Target, a GPW/gp25 family protein from Paracoccaceae: MTGLSRLTARAIDPDRHLAQSIVDILTTPRGSRVMRRDYGSDLPELIDAPLNGETVVDVFAATAEALDAWEPRLRLRRVEIGAAAAGTMSLVLTGEVGGHPGSFEVSL

Starting design, a 67-residue minibinder: DYYYKLRIKVELEIDGKKASMELIQLKKDGKEKYILDYKPDSDADNKELRKALFKILKEVVKEVESQ

Predicted complex (target, then binder):
Amino acid sequence: MTGLSRLTARAIDPDRHLAQSIVDILTTPRGSRVMRRDYGSDLPELIDAPLNGETVVDVFAATAEALDAWEPRLRLRRVEIGAAAAGTMSLVLTGEVGGHPGSFEVSL
Amino acid sequence: DYYYKLRIKVELEIDGKKASMELIQLKKDGKEKYILDYKPDSDADNKELRKALFKILKEVVKEVESQ
Repeated sequence: MTGLSRLTARAIDPDRHLAQSIVDILTTPRGSRVMRRDYGSDLPELIDAPLNGETVVDVFAATAEALDAWEPRLRLRRVEIGAAAAGTMSLVLTGEVGGHPGSFEVSL
Repeated sequence: DYYYKLRIKVELEIDGKKASMELIQLKKDGKEKYILDYKPDSDADNKELRKALFKILKEVVKEVESQ
């Protein structure tokens, strides 16, 4: 194992591919891909928004819409948001993957 | 330890399908954390109902936070 899977990602199994898909979708601004302009999410537009209850609702909504379109295997149930440091935002997504609970961390 | 600074739950039923959202604001050691839980109808994730919940929850949160 010498560090390829454990050291590079939080997934060693099929969930690593799912986690990579989730991160890619959520961190890709919609309209930024030439061949697939609807791919991605509106989350990058929310990174600079103040952290408050309204923003949290917007973040959940943007995440749910993007996952419904591009990674429907994760059925979103919970989003946790906290400021990790000045100007950063961390998300913990919890939901169902094929009928089982799954949890994924995304840093913006 | 932490304590709840804000806790708002919204529930909506349309055509016998019921769903809810709960927003929780926690504060611990001067740091804030927000949690939004979504509970869809037991058999289906109704996107129309979910979107309506987002709109209602956002309006309620806006009102509460403006105080």

The site on the target comprised a helical face from Gly53 to Asp68, the adjoining loop residues Leu51 and Asn52, and a strand from Arg75 to Gly82. The binder's third strand paired with this strand, while its helix lay against the helical face. All structures and binding effects are computed estimates that only experiments could confirm. Each variant was compared with the parent sequence, the best design up to that point.

In this binder, p.Glu32Thr with p.Leu36Val did not alter predicted binding. Both mutations lay in the third strand, where residue 32 only grazed the target before and after. Val36 lost leucine's contact with target Val57 but still met target Val56 and Phe60 and kept the backbone hydrogen bond to target Val79, which may explain the tolerance. The parent sequence was retained.

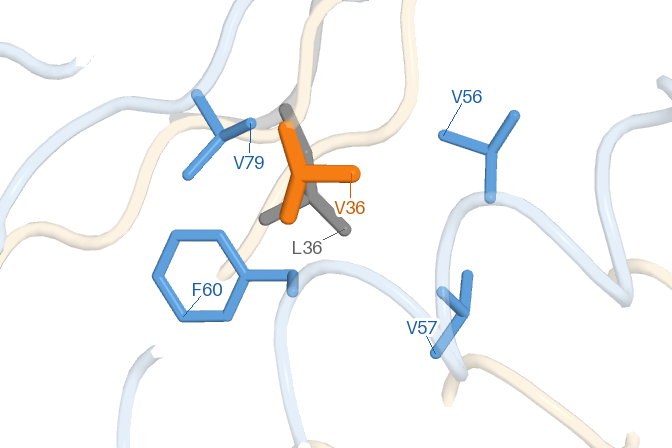
The p.Leu36Val mutation beside target Val56, Val57, Phe60 and Val79, with the old side chain gray, the new one orange and target residues blue. Only one of the repeated predictions is pictured each time, with dashes for its possible hydrogen bonds; some don't hold up in repeat predictions, and the text doesn't count them.

The predicted effect of p.Asp37Trp with p.Lys51Tyr on binding was neutral. On the third strand, Trp37 still lay against target Arg78 but gave up the aspartate's salt bridge, so packing may have substituted for charge pairing. Helix residue 51 had no stable target contact in either form. Neither mutation was kept.

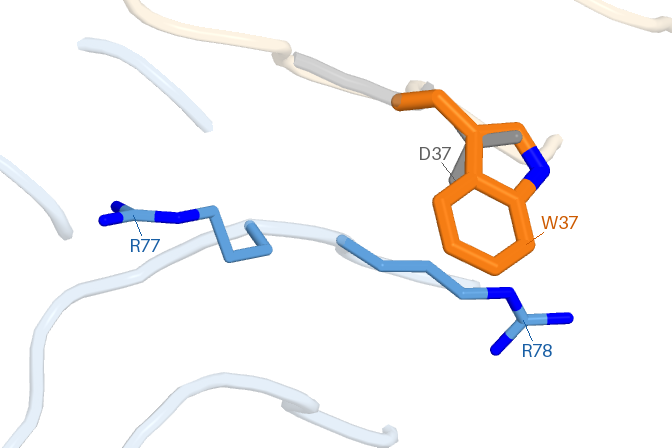
The p.Asp37Trp mutation with target Arg77 and Arg78.

The p.Phe54Trp and p.Lys62His variant showed better predicted binding. In the binder's helix, the larger Trp54 ring kept contact with target Phe60 and Ala61, left target Val57 and reached target Ala64 and Glu65. His62 added a hydrogen bond to target Glu54, against which lysine had only packed. Binder Met21 also met target Phe60. Either mutation could have supplied the gain, and the pair entered the parent sequence.

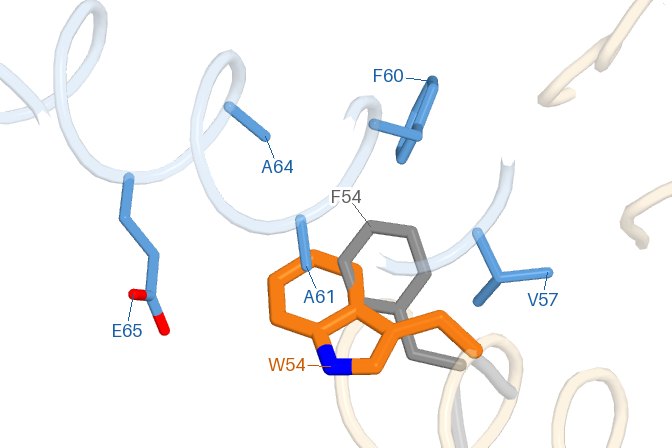
The p.Phe54Trp mutation with target Val57, Phe60, Ala61, Ala64 and Glu65.

The variant combining p.Tyr38Glu and p.Arg50Gly behaved as a severely compromised binder in the prediction. Glu38, on the third strand, preserved the backbone hydrogen bond to target Arg77 but lost tyrosine's packing on target Phe60. Gly50 removed a salt bridge to target Asp68 and, being flexible, may have loosened the binder's helix. The two losses could not be weighed separately, and the variant was discarded.

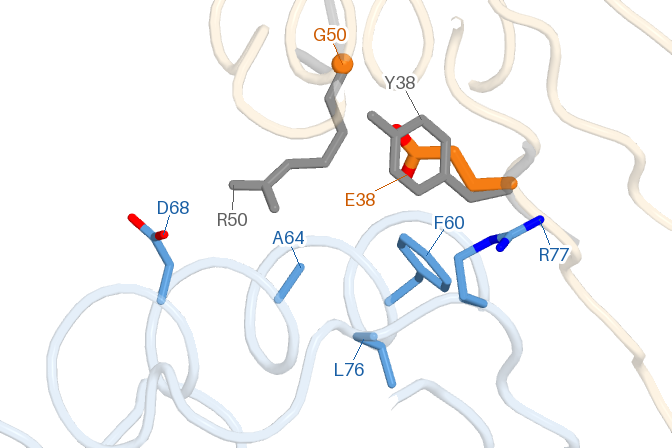
The p.Tyr38Glu and p.Arg50Gly mutations with target Phe60, Ala64, Asp68, Leu76 and Arg77.

In this binder, p.Tyr34Leu with p.Leu36Pro sharply reduced predicted binding, and no reliable bound arrangement emerged. In the parent sequence, both residues packed against the target's helical face, and their backbones hydrogen-bonded to target Ile81 and Val79, respectively. Proline lacks an amide hydrogen and fits poorly within a sheet, so it plausibly disrupted the strand pairing. The parent sequence was unchanged.

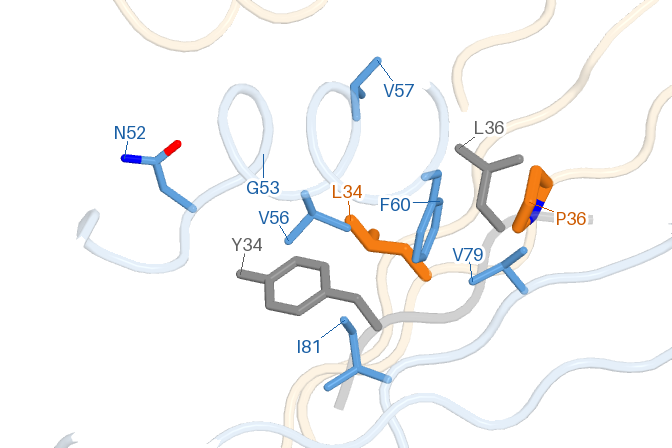
The p.Tyr34Leu and p.Leu36Pro mutations with target Asn52, Gly53, Val56, Val57, Phe60, Val79 and Ile81.

The computed effect of p.Tyr34Leu with p.Lys47His on binding was neutral. Leu34 lost tyrosine's contact with target Gly53 but still covered target Leu51, Asn52 and Val56 and bonded to the target Ile81 backbone. In the helix, His47 replaced a salt bridge to target Asp68 with a hydrogen bond. The pair was not adopted, but the tolerance of Leu34 implicated proline in the preceding result.

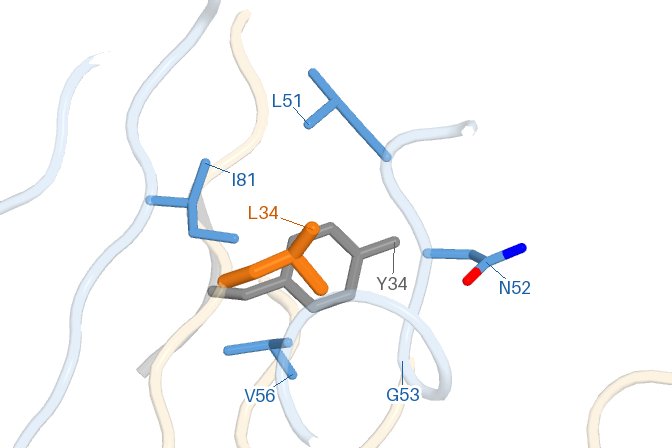
The p.Tyr34Leu mutation with target Leu51, Asn52, Gly53, Val56 and Ile81.

The p.Ile35Tyr and p.Leu57Lys variant showed poorer predicted binding. Strand residue Tyr35 lay against target Arg78 and Glu80, as isoleucine had. Helix residue Lys57 kept leucine's contact with target Val57, reached target Glu54 and formed a salt bridge with target Asp58. However, binder Trp54 lost target Phe60 and Ala61, suggesting that the new charge pair came at the expense of nonpolar packing. Both mutations were dropped.

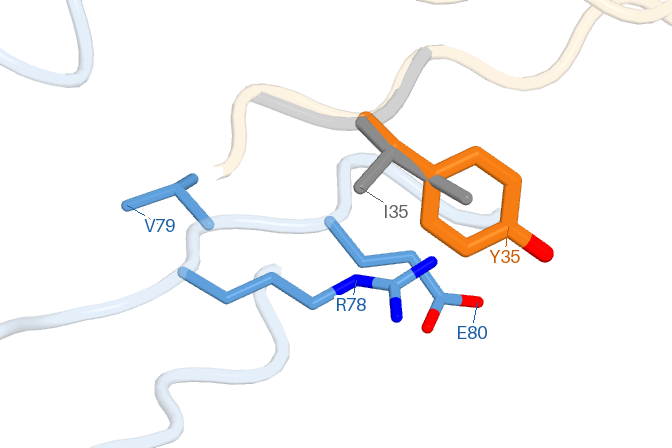
The p.Ile35Tyr mutation with target Arg78, Val79 and Glu80.

The variant carrying p.Met21Ile and p.Glu65Gln was modelled as a compromised binder. Ile21, in the second strand, maintained contact with target Phe60. Near the end of the binder's helix, Glu65 had hydrogen-bonded to the backbone of target Gly53 and Glu54, whereas Gln65 scarcely reached them. A carboxylate suits the exposed amides at the start of a helix, and this capping may have outweighed repulsion from target Glu54. The parent sequence was retained.

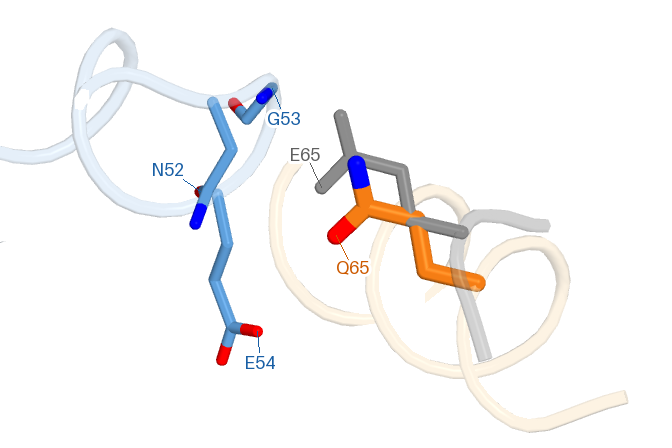
The p.Glu65Gln mutation with target Asn52, Gly53 and Glu54.

In this binder, p.Lys47Arg with p.Val61Arg greatly reduced predicted binding. Arg47 lost lysine's salt bridge to target Asp68. Helix residue Arg61, replacing a valine that rested on target Gly53, hydrogen-bonded to that residue's backbone and reached target Glu54. Meanwhile, binder His62 lost its hydrogen bond to target Glu54, and binder Tyr38 left target Phe60. The long arginine at position 61 may have crowded a close approach between the helices. Neither mutation was kept.

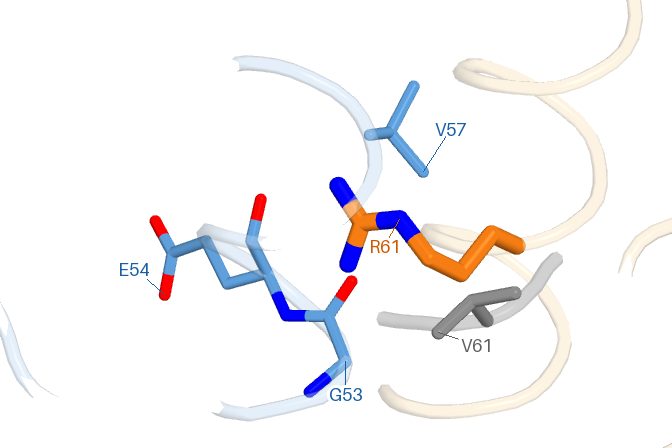
The p.Val61Arg mutation with target Gly53, Glu54 and Val57.

The predicted effect of p.Lys47Leu with p.Trp54Ile on binding was favorable. Leu47 gave up the salt bridge to target Asp68, indicating that it was dispensable here. Ile54 retained target Phe60 and Ala61 but no longer reached target Ala64 or Glu65, and binder loop residue Asp43 gained a backbone hydrogen bond to target Arg77. A compact side chain at position 54 may have seated better, although the contacts did not clearly explain the gain. This variant became the parent sequence.

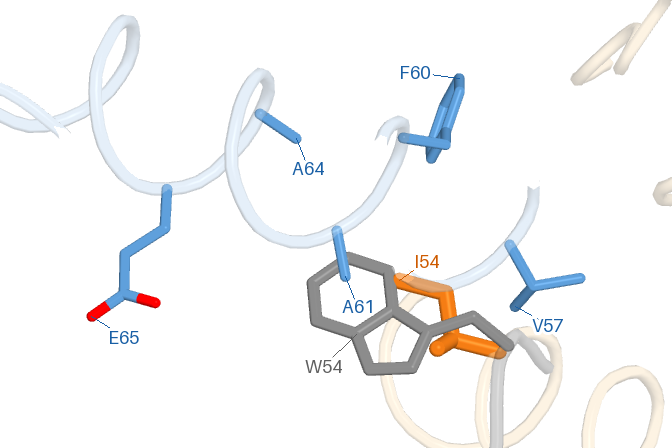
The p.Trp54Ile mutation with target Val57, Phe60, Ala61, Ala64 and Glu65.

The p.Tyr34Asn and p.Glu65Tyr variant showed much poorer predicted binding. The small, polar Asn34 kept the backbone pairing and target Val56 but uncovered target Leu51, Asn52 and Gly53. Tyr65 packed on target Asn52 and Gly53 without glutamate's hydrogen bonds to the backbone. Both mutations thus probably loosened the hold on the start of the target helix, and they were discarded.

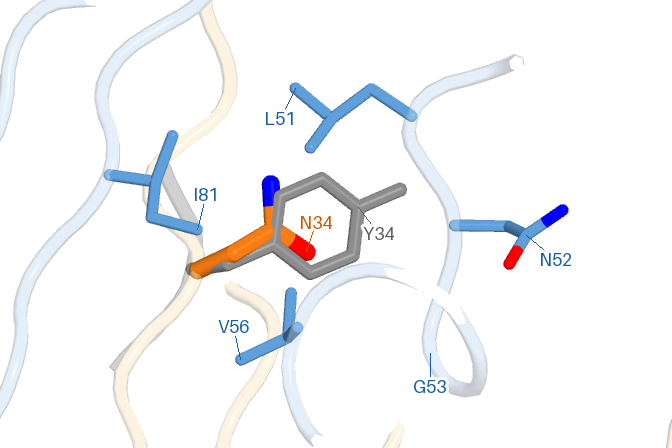
The p.Tyr34Asn mutation with target Leu51, Asn52, Gly53, Val56 and Ile81.

The variant with p.Val61Trp and p.Glu65Ala behaved as a compromised binder in the model. Trp61 extended valine's packing on target Gly53 and Glu54 to target Asn52, while Ala65 made no lasting contact. The added surface apparently did not offset the lost capping, or the bulky ring was itself unfavorable. The parent sequence was unchanged.

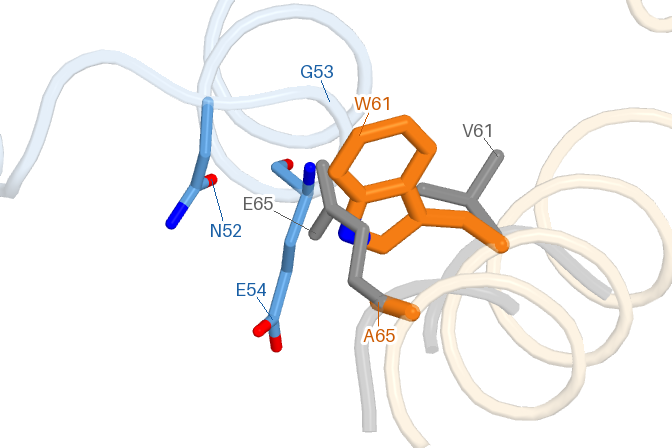
The p.Val61Trp and p.Glu65Ala mutations with target Asn52, Gly53 and Glu54.

In this binder, p.Tyr34Lys with p.Asp45Glu severely reduced predicted binding, leaving no dependable model of the complex. Lys34 introduced a charge where tyrosine had covered target Leu51 and Val56, a likely penalty on so nonpolar a patch. Lengthening loop residue 45 could also have disturbed its salt bridge with target Arg77. The variant was dropped.

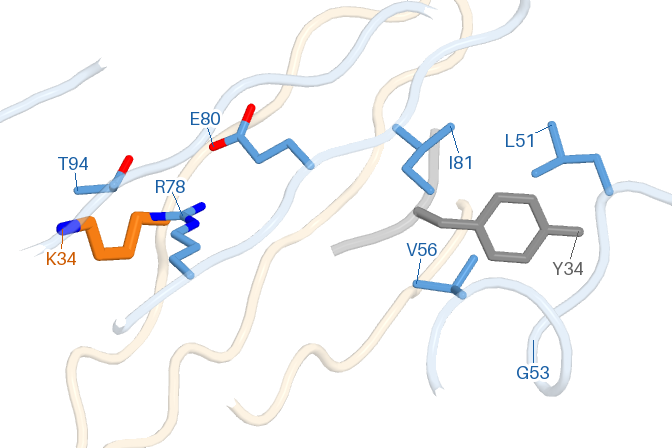
The p.Tyr34Lys variant overlaid on the parent sequence's pose, with target Leu51, Gly53, Val56, Arg78, Glu80, Ile81 and Thr94.

The computed effect of p.Leu23Lys with p.Ala44Phe on binding was detrimental. In the second strand, Lys23 still touched target Val56 but traded packing on target Gly53 for a hydrogen bond to its backbone. Loop residue Phe44 lost alanine's marginal contact with target Arg75, and neighboring Asp43 lost its hydrogen bond to target Arg77. A partly buried charge or a displaced loop could account for the decline. Neither mutation was kept.

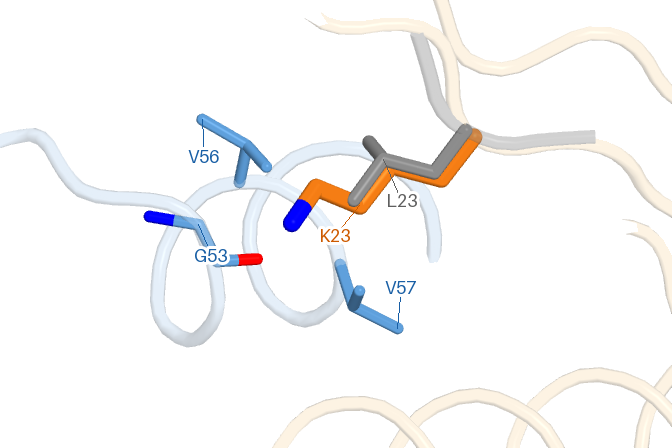
The p.Leu23Lys mutation with target Gly53, Val56 and Val57.

The p.Tyr38Trp and p.Glu65Gln variant showed poorer predicted binding. Trp38 reproduced tyrosine's contacts with target Phe60 and Arg77. Gln65 hydrogen-bonded to the backbone of target Gly53 but no longer to that of target Glu54. Incomplete capping was the more evident cause, consistent with the earlier Gln65 variant, although this mutation was never tested alone. The parent sequence was retained.

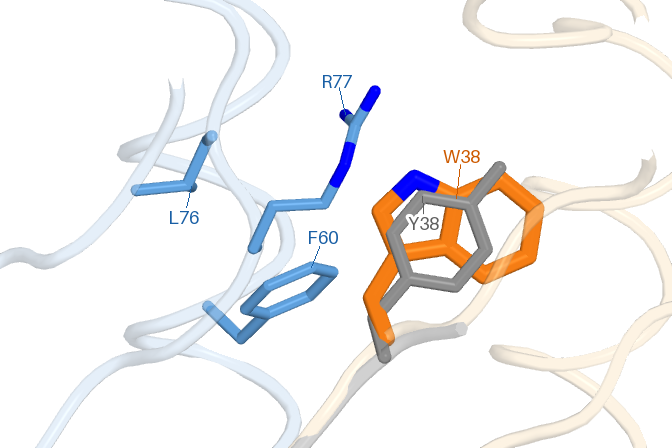
The p.Tyr38Trp mutation with target Phe60, Leu76 and Arg77.

The variant combining p.Leu36Ile and p.Asp43Gln was predicted to be a binder equivalent to the parent sequence. Ile36 preserved the strand pairing and leucine's packing on target Val57 and Phe60, and added target Val56. Gln43 lost the backbone hydrogen bonds to target Arg75 and Arg77 but removed a negative charge near target Glu96. These effects may have balanced, and the pair was not adopted.

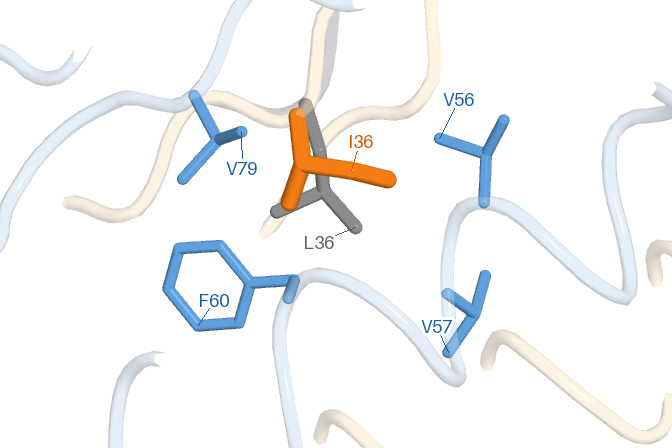
The p.Leu36Ile mutation with target Val56, Val57, Phe60 and Val79.

The best design overall carried p.Lys47Leu, p.Phe54Ile and p.Lys62His relative to the start, and had better predicted binding and a confidently modelled interface.

Final design: DYYYKLRIKVELEIDGKKASMELIQLKKDGKEKYILDYKPDSDADNLELRKALIKILKEVVHEVESQ

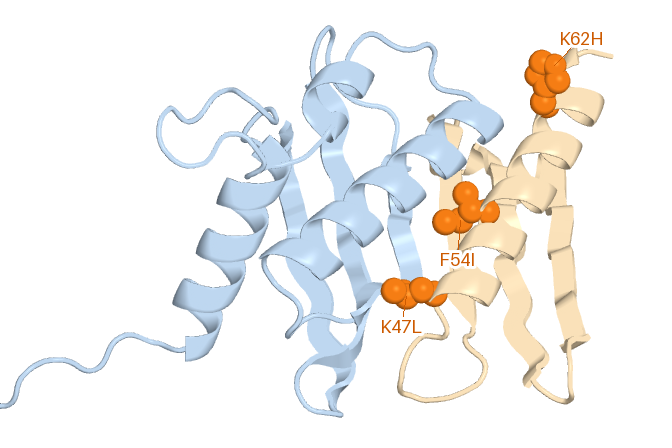
The final complex, with the target pale blue, the binder pale orange and side chains that differ from the start shown as orange spheres.

Because mutations were paired, preferences at single positions remained inferences. The predictions favored an unbroken binder strand pairing with target Arg77, Val79 and Ile81, with nonpolar side chains covering target Leu51, Val56, Val57 and Phe60. Suitable binder residues were tyrosine or leucine at 34, leucine, isoleucine or valine at 36, tyrosine at 38, and leucine at 23 and 57. Along the binder's helix, the predictions favored Ile54 against target Phe60 and Ala61, a compact Val61 over target Gly53, Arg50 paired with target Asp68, His62 bonded to target Glu54, and Glu65 capping the target helix. Position 47 needed no salt bridge. The predictions argued against proline in the pairing strand, glycine at 50, polar or charged residues at 23, 34, 38 and 57, bulky residues at 61, and loss of the glutamate at 65.